Substitutions in a Minibinder Directed at a NUDIX Hydrolase

The target was a NUDIX hydrolase from Thermodesulfobacteriota.

Target sequence: MHEKIKKRGRKPKETPEGRKREILEIVDKNCEPVSILNRESIHKKGLFHKIVHVFLFNEKGEIYLQKKSPLVDENPGLWTSSASGHVLAGEGALISAQRELREELSLKVKLKKVLKLPPSEETNMQCISLFVGYTKKIPKPNPLEIEEGGFFTIEKVENLLQTNPEIFSPTFRFLWKKYWENVSQKSQSEK

Starting sequence of the 63-residue minibinder: MEPKYTLEDLIKVLSSASPDKEKVMEFVRYAFKQRRKSKGKDKEYYREMIKLAAKYLERNDNQ

In silico complex, binder last:
């Protein structure tokens, strides 16, 4: 039902219009910050900026994935990382990842950065920092951002990537590849 | 060596009747340079400078 009258409903950052006003850091090809600007202008001008992604695992080694709400401005309706979002100006990548995890899944989890990728077509002109975390807790997806979420076995994700890759965001597909390449190289070195 | 721009200096600029956006951007560029050279508390100091400038622009950005 409803409130009717005049209302201000959602907080500015929770609306598409509020997200357009977010101030981000513009970066160079080496991910070094050079200025700040609002999100809408950065996207319109194709300027490099920073995002974070989180791969959240449970005790069984399953990864939590989310299906983006059809109402969001980026990758609506697609499956992607456990949490993700833009790094706000002045906010470090770790703090941004923790904030996105809290806002999207209502979780506070220790995170470790495992990859930093430069801007490219495969990253949609974004510098990406990928973080990993582990939890015994049950995520509580925010319905404003997330249509559906759940834990998937690595095998199930691999099968879906083979049979129905289009259900995943392009960025997730690239990060999944890079993550497992990194894990494989590290296992070989440690032997 | 004393820093060229401080948080207090930025606060004074932001508290004026009509803050000069170009002056604010000078603080941002300075903070980026110093943040790159810094660790720990010093790095966080310059992150705070950038956050203050960003909050001002978010509220007052008509561009």
């Amino acid at each position: 039902m409803h409130e009717k009258i005049k209302k201000r409903g959602r907080k500015p950052k929770e609306t598409p219009e509020g997200r357009k006003r977010e101030i981000l850091e513009i970066v160079d090809k080496n991910c070094e910050p050079v200025s700040i600007l609002n999100r809408e202008s950065i996207h319109k001008k194709g300027l490099f900026h920073k995002i974070v992604h989180v791969f959240l695992f449970n005790e069984k080694g399953e990864i939590y994935l989310q299906k983006k709400s059809p109402l969001v401005d980026e990758n609506p309706g697609l499956w992607t990382s456990s949490a993700s979002g833009h790094v706000l100006a002045g906010e470090g990548a770790l703090i941004s990842a923790q904030r996105e995890l809290r806002e999207e899944l209502s979780l506070k989890v220790k995170l470790k950065k495992v990859l930093k990728l430069p801007p490219s077509e495969e990253t949609n002109m974004q510098c990406i920092s990928l973080f990993v975390g582990y939890t015994k807790k049950i995520p509580k997806p925010n319905p404003l951002e997330i249509e559906e979420g759940g834990f998937f076995t690595i095998e199930k994700v691999e099968n879906l990537l083979q049979t129905n890759p289009e259900i995943f965001s392009p960025t997730f597909r690239f990060l999944w590849k890079k993550y497992w390449e990194n894990v494989s190289q590290k296992s070989q070195s440690e032997k | 060596m004393e820093p060229k721009y401080t948080l207090e200096d930025l606060i004074k600029v932001l508290s004026s009747a009509s803050p000069d956006k170009e002056k604010v951007m000078e603080f941002v560029r300075y903070a980026f340079k110093q943040r790159r050279k810094s660790k720990g508390k010093d790095k966080e100091y310059y992150r705070e400078m950038i956050k203050l400038a960003a909050k001002y622009l978010e509220r007052n950005d008509n561009q």

All structures and binding effects described here were predicted by computation, and none was measured experimentally.

1. The substitution I50L ranked worse than the starting design, which remained the parent sequence. Ile50, in helix 3 of the binder, had rested against Ala89 and Gly90 in a target loop, whereas the leucine variant could not be placed on the target with confidence. Because the two side chains share size and hydrophobicity, the loss probably reflected shape: isoleucine branches at the beta carbon, next to the backbone, and leucine one carbon further out.

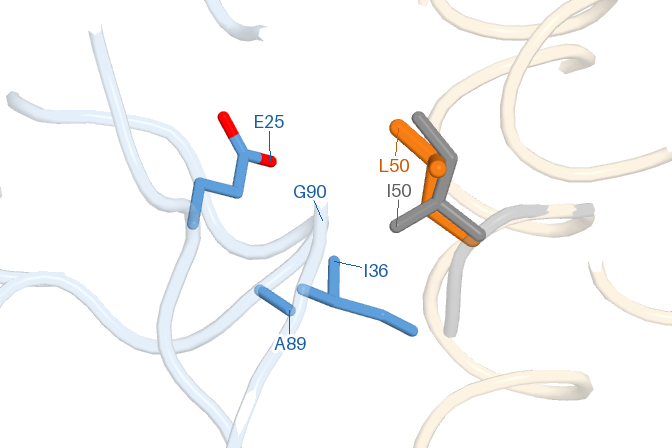
I50L with target Glu25, Ile36, Ala89 and Gly90, showing the old side chain in gray, the new one in orange and the target residues in blue. Each close-up shows one of several predicted models, with close polar atoms joined by dashes; the text goes by what most predictions agree on, which may be fewer bonds.

2. With F32R, predicted binding was far weaker. Phe32, in binder helix 2, had lain across target Glu25 and the stretch formed by Pro33, Val34, Ser35 and Ile36, and no reliable binding mode emerged with arginine. Although arginine could in principle pair with Glu25, a flexible, charged side chain was probably a poor replacement for a ring covering this largely nonpolar patch.

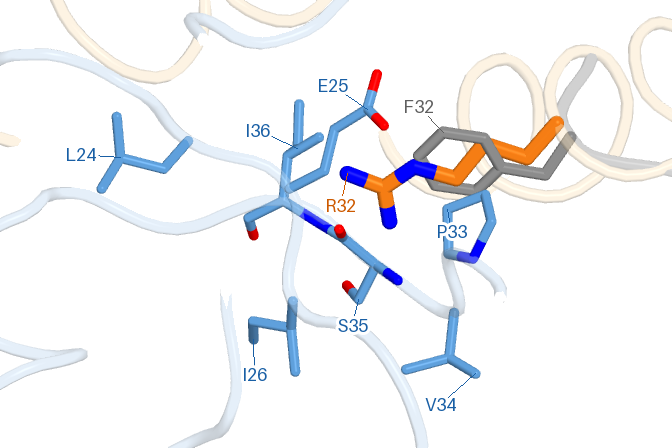
F32R, superimposed on the pose of the parent sequence, with target Glu25 and Pro33 through Ile36.

3. The modelled interface deteriorated sharply with A54V. Ala54, in binder helix 3, had packed its methyl group against Ile23 on a target strand, and the position of the valine variant was uncertain. The additional methyl groups may have crowded a close approach between helix and strand, and valine's lower helix propensity could have added to the cost.

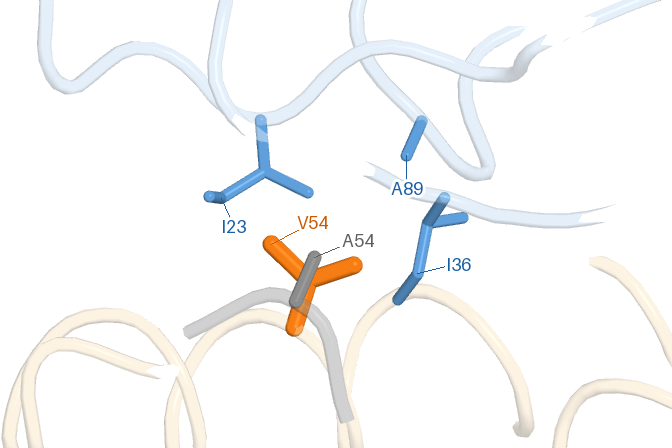
A54V beside target Ile23, Ile36 and Ala89.

4. Predicted binding was reduced by K51Y. Lys51, in binder helix 3, had lain against target Gly90, but the tyrosine variant gave no dependable arrangement from which to read new contacts. Glycine leaves the loop backbone exposed, and a slender, flexible lysine may have followed that surface better than a rigid ring.

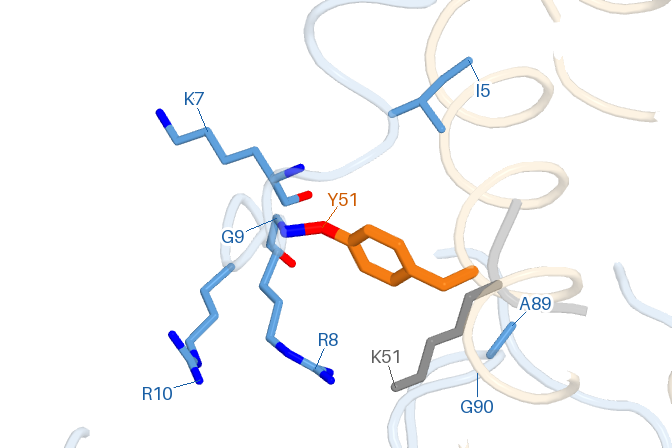
K51Y with target Ala89, Gly90 and the segment from Lys7 to Arg10.

5. K55Q ranked better and was carried forward in the new parent sequence. Lys55, in binder helix 3, had made no consistent contact with the target, and Gln55 only grazed target Arg10. Removing a positive charge near that arginine may have eased repulsion while keeping a polar, helix-compatible side chain. The marginal new contact did not by itself explain the gain.

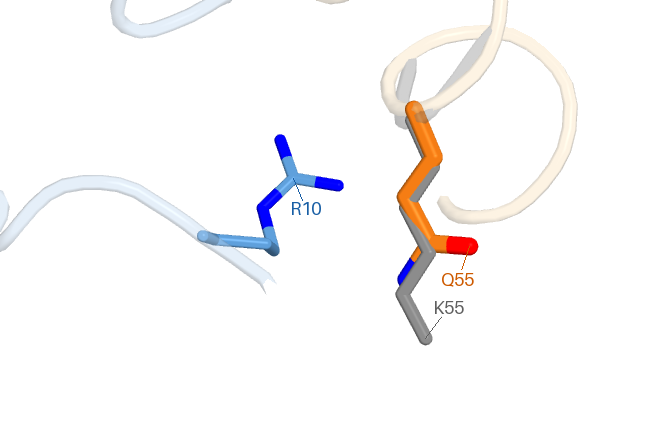
K55Q and target Arg10.

6. I50E, made in the parent sequence now carrying Gln55, ranked far worse. The packing of binder Ile50 against target Ala89 and Gly90 gave way to a complex that could not be modelled confidently. A carboxylate would be costly to strip of water at a nonpolar contact, and target Glu25 might also have repelled it. Together with I50L, this suggested that both shape and hydrophobicity mattered here.

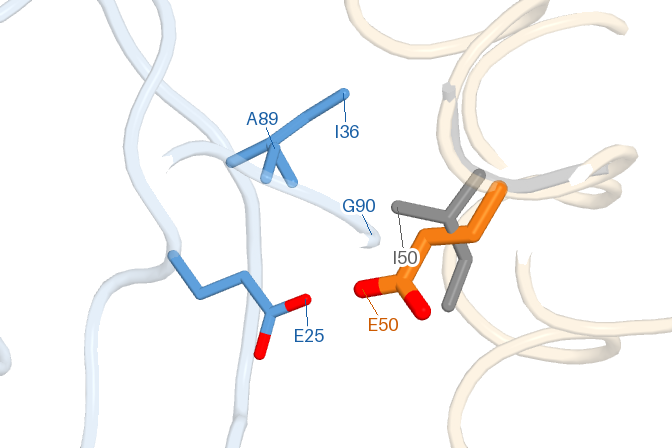
I50E, overlaid on the pose of the parent sequence, with target Glu25, Ile36, Ala89 and Gly90.

7. L57W greatly reduced predicted binding. Leu57, in binder helix 3, had contacted target Ile23 and Ile36, and tryptophan contacted the same residues, so no lost partner accounted for the result. The large, flat indole plausibly fitted these branched side chains less well than leucine did, despite offering more hydrophobic surface.

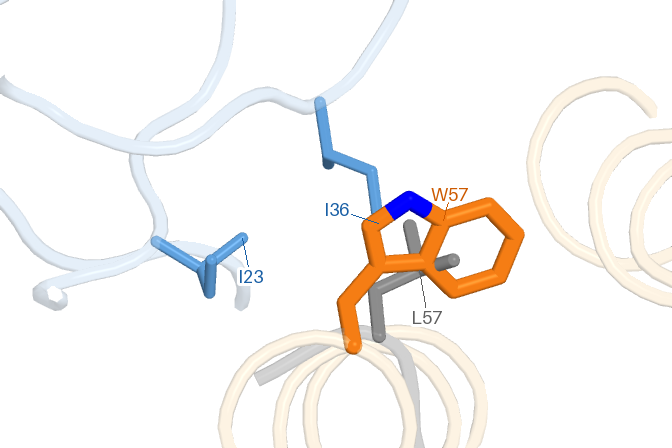
L57W against target Ile23 and Ile36.

8. With R47H, the modelled interface deteriorated markedly. Histidine kept the contact that Arg47, in binder helix 3, had made with target Gly90, but binder Lys51, one turn along the helix, lost its own contact with that glycine. A long, positively charged side chain may have helped to seat the helix against this loop, which includes the acidic Glu91. Histidine, shorter and mostly neutral, would do so less well.

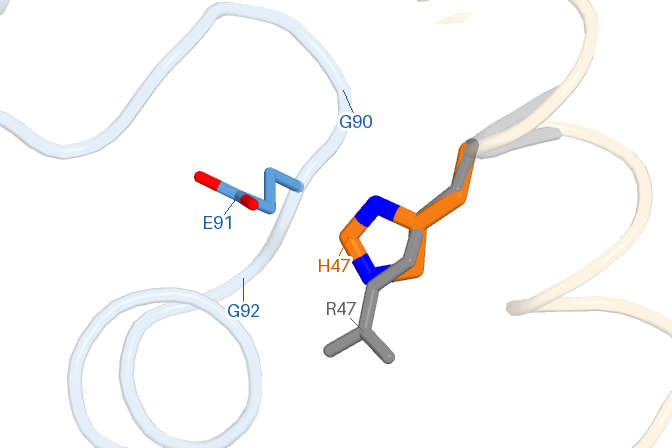
R47H beside target Gly90, Glu91 and Gly92.

9. Predicted binding was weaker with F32L. Leucine retained the contacts of binder Phe32 with target Glu25, Pro33, Val34 and Ser35 but did not reach Ile36, and binder Arg47 no longer met target Gly90. The penalty was smaller than that of F32R in its own trial. This was consistent with a site that favored nonpolar side chains and was covered more fully by a broad aromatic ring.

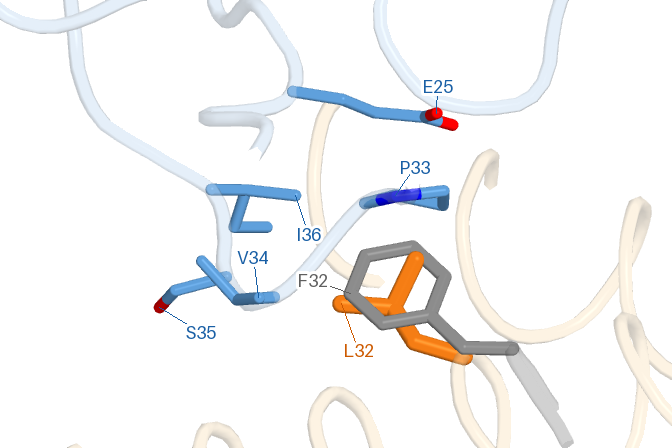
F32L with target Glu25, Pro33, Val34, Ser35 and Ile36.

10. R36M ranked far worse than the parent sequence. Arg36, in binder helix 2, had formed a salt bridge with target Glu32 in the starting design, but by this stage it only brushed that residue, as did methionine. Such slight contacts did not explain so large a loss. One possibility was that the positive charge contributed a longer-range attraction to this acidic part of the target.

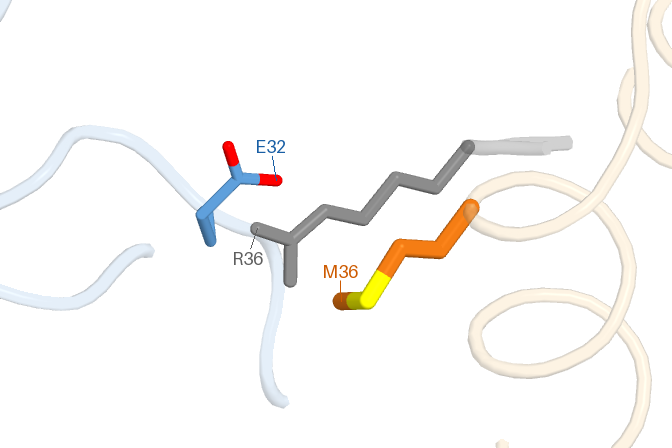
R36M and target Glu32.

11. K51I left predicted binding much weaker. Both lysine and isoleucine at this helix 3 position lay against target Gly90, so the contacts offered little explanation. Like tyrosine before it, isoleucine removed a positive charge and a flexible chain from the neighborhood of target Glu91. Either property may have mattered more than added hydrophobic surface.

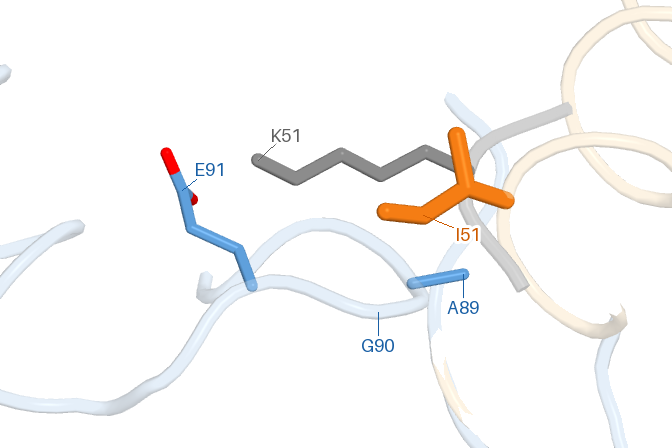
K51I beside target Ala89, Gly90 and Glu91.

12. The modelled interface deteriorated greatly with R36P. The glancing contact between binder Arg36 and target Glu32 disappeared, and proline found no lasting partner. Proline lacks the backbone amide hydrogen used in helical hydrogen bonds and may have distorted helix 2. However, the helix-compatible methionine had also fared badly, so loss of the arginine itself remained a possible common cause.

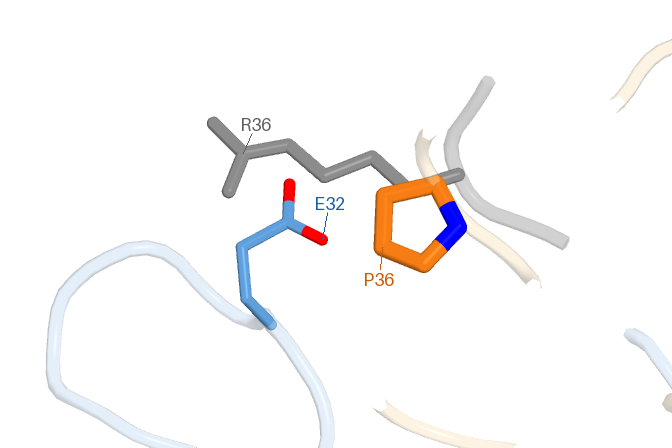
R36P with target Glu32.

13. Predicted binding was improved by M25D, which joined K55Q in the parent sequence. Met25, in binder helix 2, had packed against target Ile36, whereas aspartate made no persistent target contact. Elsewhere, binder Asp61 regained a hydrogen bond to target Asn38 that had been present in the starting design. The methionine contact was evidently dispensable, and its removal may have let the binder settle differently, although the trial did not separate this from the effect of the added charge.

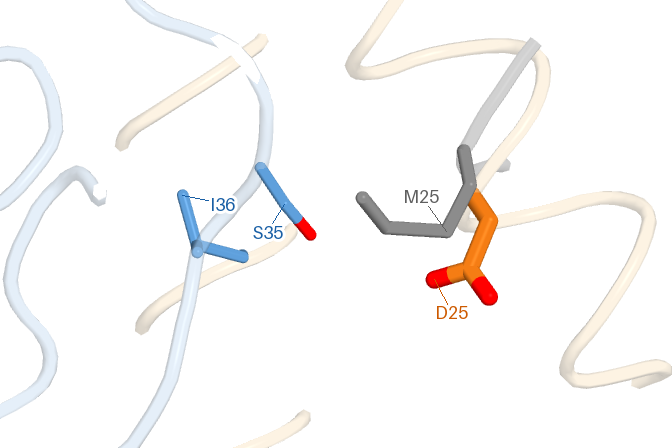
M25D with target Ser35 and Ile36.

14. R47W ranked far worse than the updated parent sequence. Binder Arg47 had rested on target Gly90, and with tryptophan the binder had no well-defined placement. As with histidine, a ring had replaced a flexible cationic chain, which supported the inference that this loop favored the reach and charge of arginine.

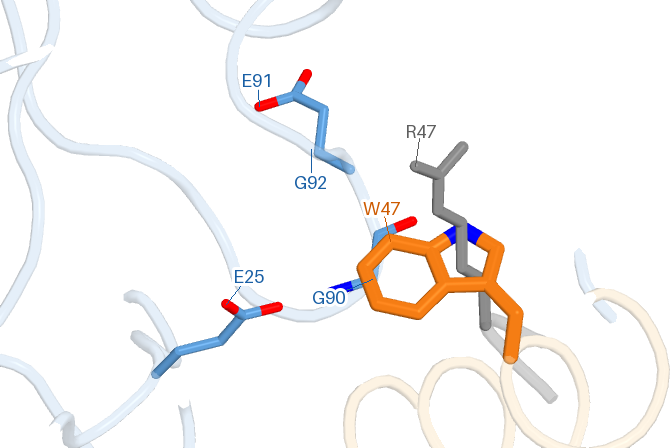
R47W with target Glu25, Gly90, Glu91 and Gly92.

15. With I50V, predicted binding was essentially unchanged, and the substitution was not carried forward. Valine preserved the contacts of binder Ile50 with target Ala89 and Gly90, while binder Arg36 gained packing against target Glu32. Valine shares the beta branch of isoleucine, which leucine and glutamate lack. Nonpolar bulk close to the backbone therefore appeared to matter more here than side-chain length.

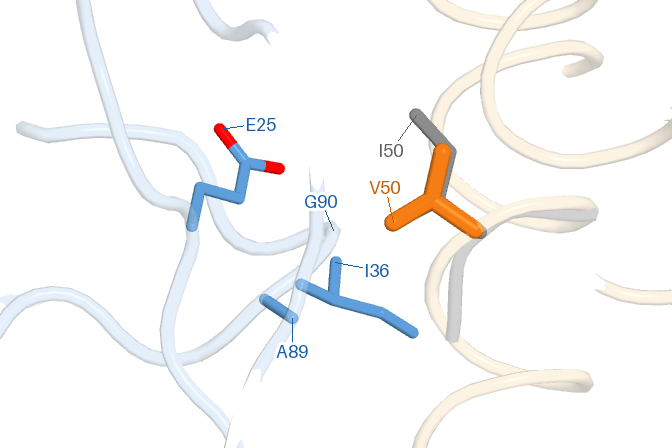
I50V with target Glu25, Ile36, Ala89 and Gly90.

The best design overall was M25D+K55Q. It ranked far better than the starting design, and its interface was predicted with confidence.

Final sequence: MEPKYTLEDLIKVLSSASPDKEKVDEFVRYAFKQRRKSKGKDKEYYREMIKLAAQYLERNDNQ

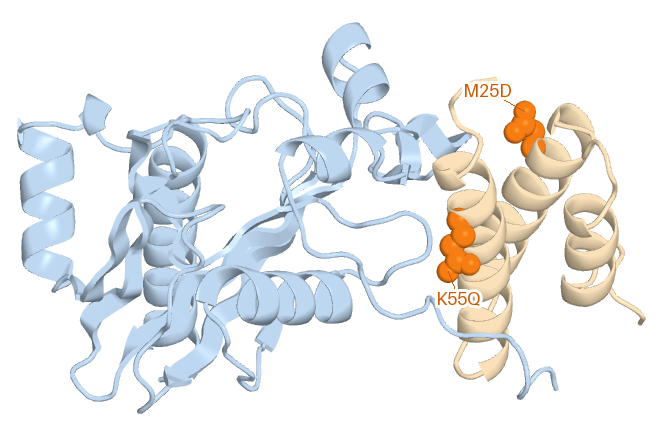
The final complex, with the target in pale blue, the binder in pale orange and the side chains of M25D+K55Q as orange spheres.

Taken together, the predictions favored a binder that laid closely fitting nonpolar side chains on the target strands around Ile23 and Ile36 and on the loop at Ala89 and Gly90. From binder helix 2, Val28 met target Ile36, and Phe32 covered target Glu25 and Pro33 through Ser35, where the aromatic ring outranked leucine and arginine. In binder helix 3, the preferred residues were a beta-branched isoleucine or valine at position 50, a small alanine at 54, and leucine rather than tryptophan at 57. Other contacts were present but not tested by substitution. Binder Arg35 formed a salt bridge with target Glu25 while lying near the like-charged target Lys50, binder Glu58 rested against target Arg21 and Ile23, and binder Asp61 hydrogen-bonded to target Asn38.

Around this core, the predictions favored keeping the binder's long, positive side chains at Arg47 and Lys51, both against target Gly90, and at Arg36, despite its lack of a firm contact in the final model. They disfavored added bulk at binder positions 54 and 57, the charged residues tried at 32 and 50, rings at 47 and 51, isoleucine at 51, and methionine or proline at 36. The gains in predicted binding came from the margins of the interface, with aspartate at position 25 and neutral glutamine at 55, where the new side chains made little or no contact with the target.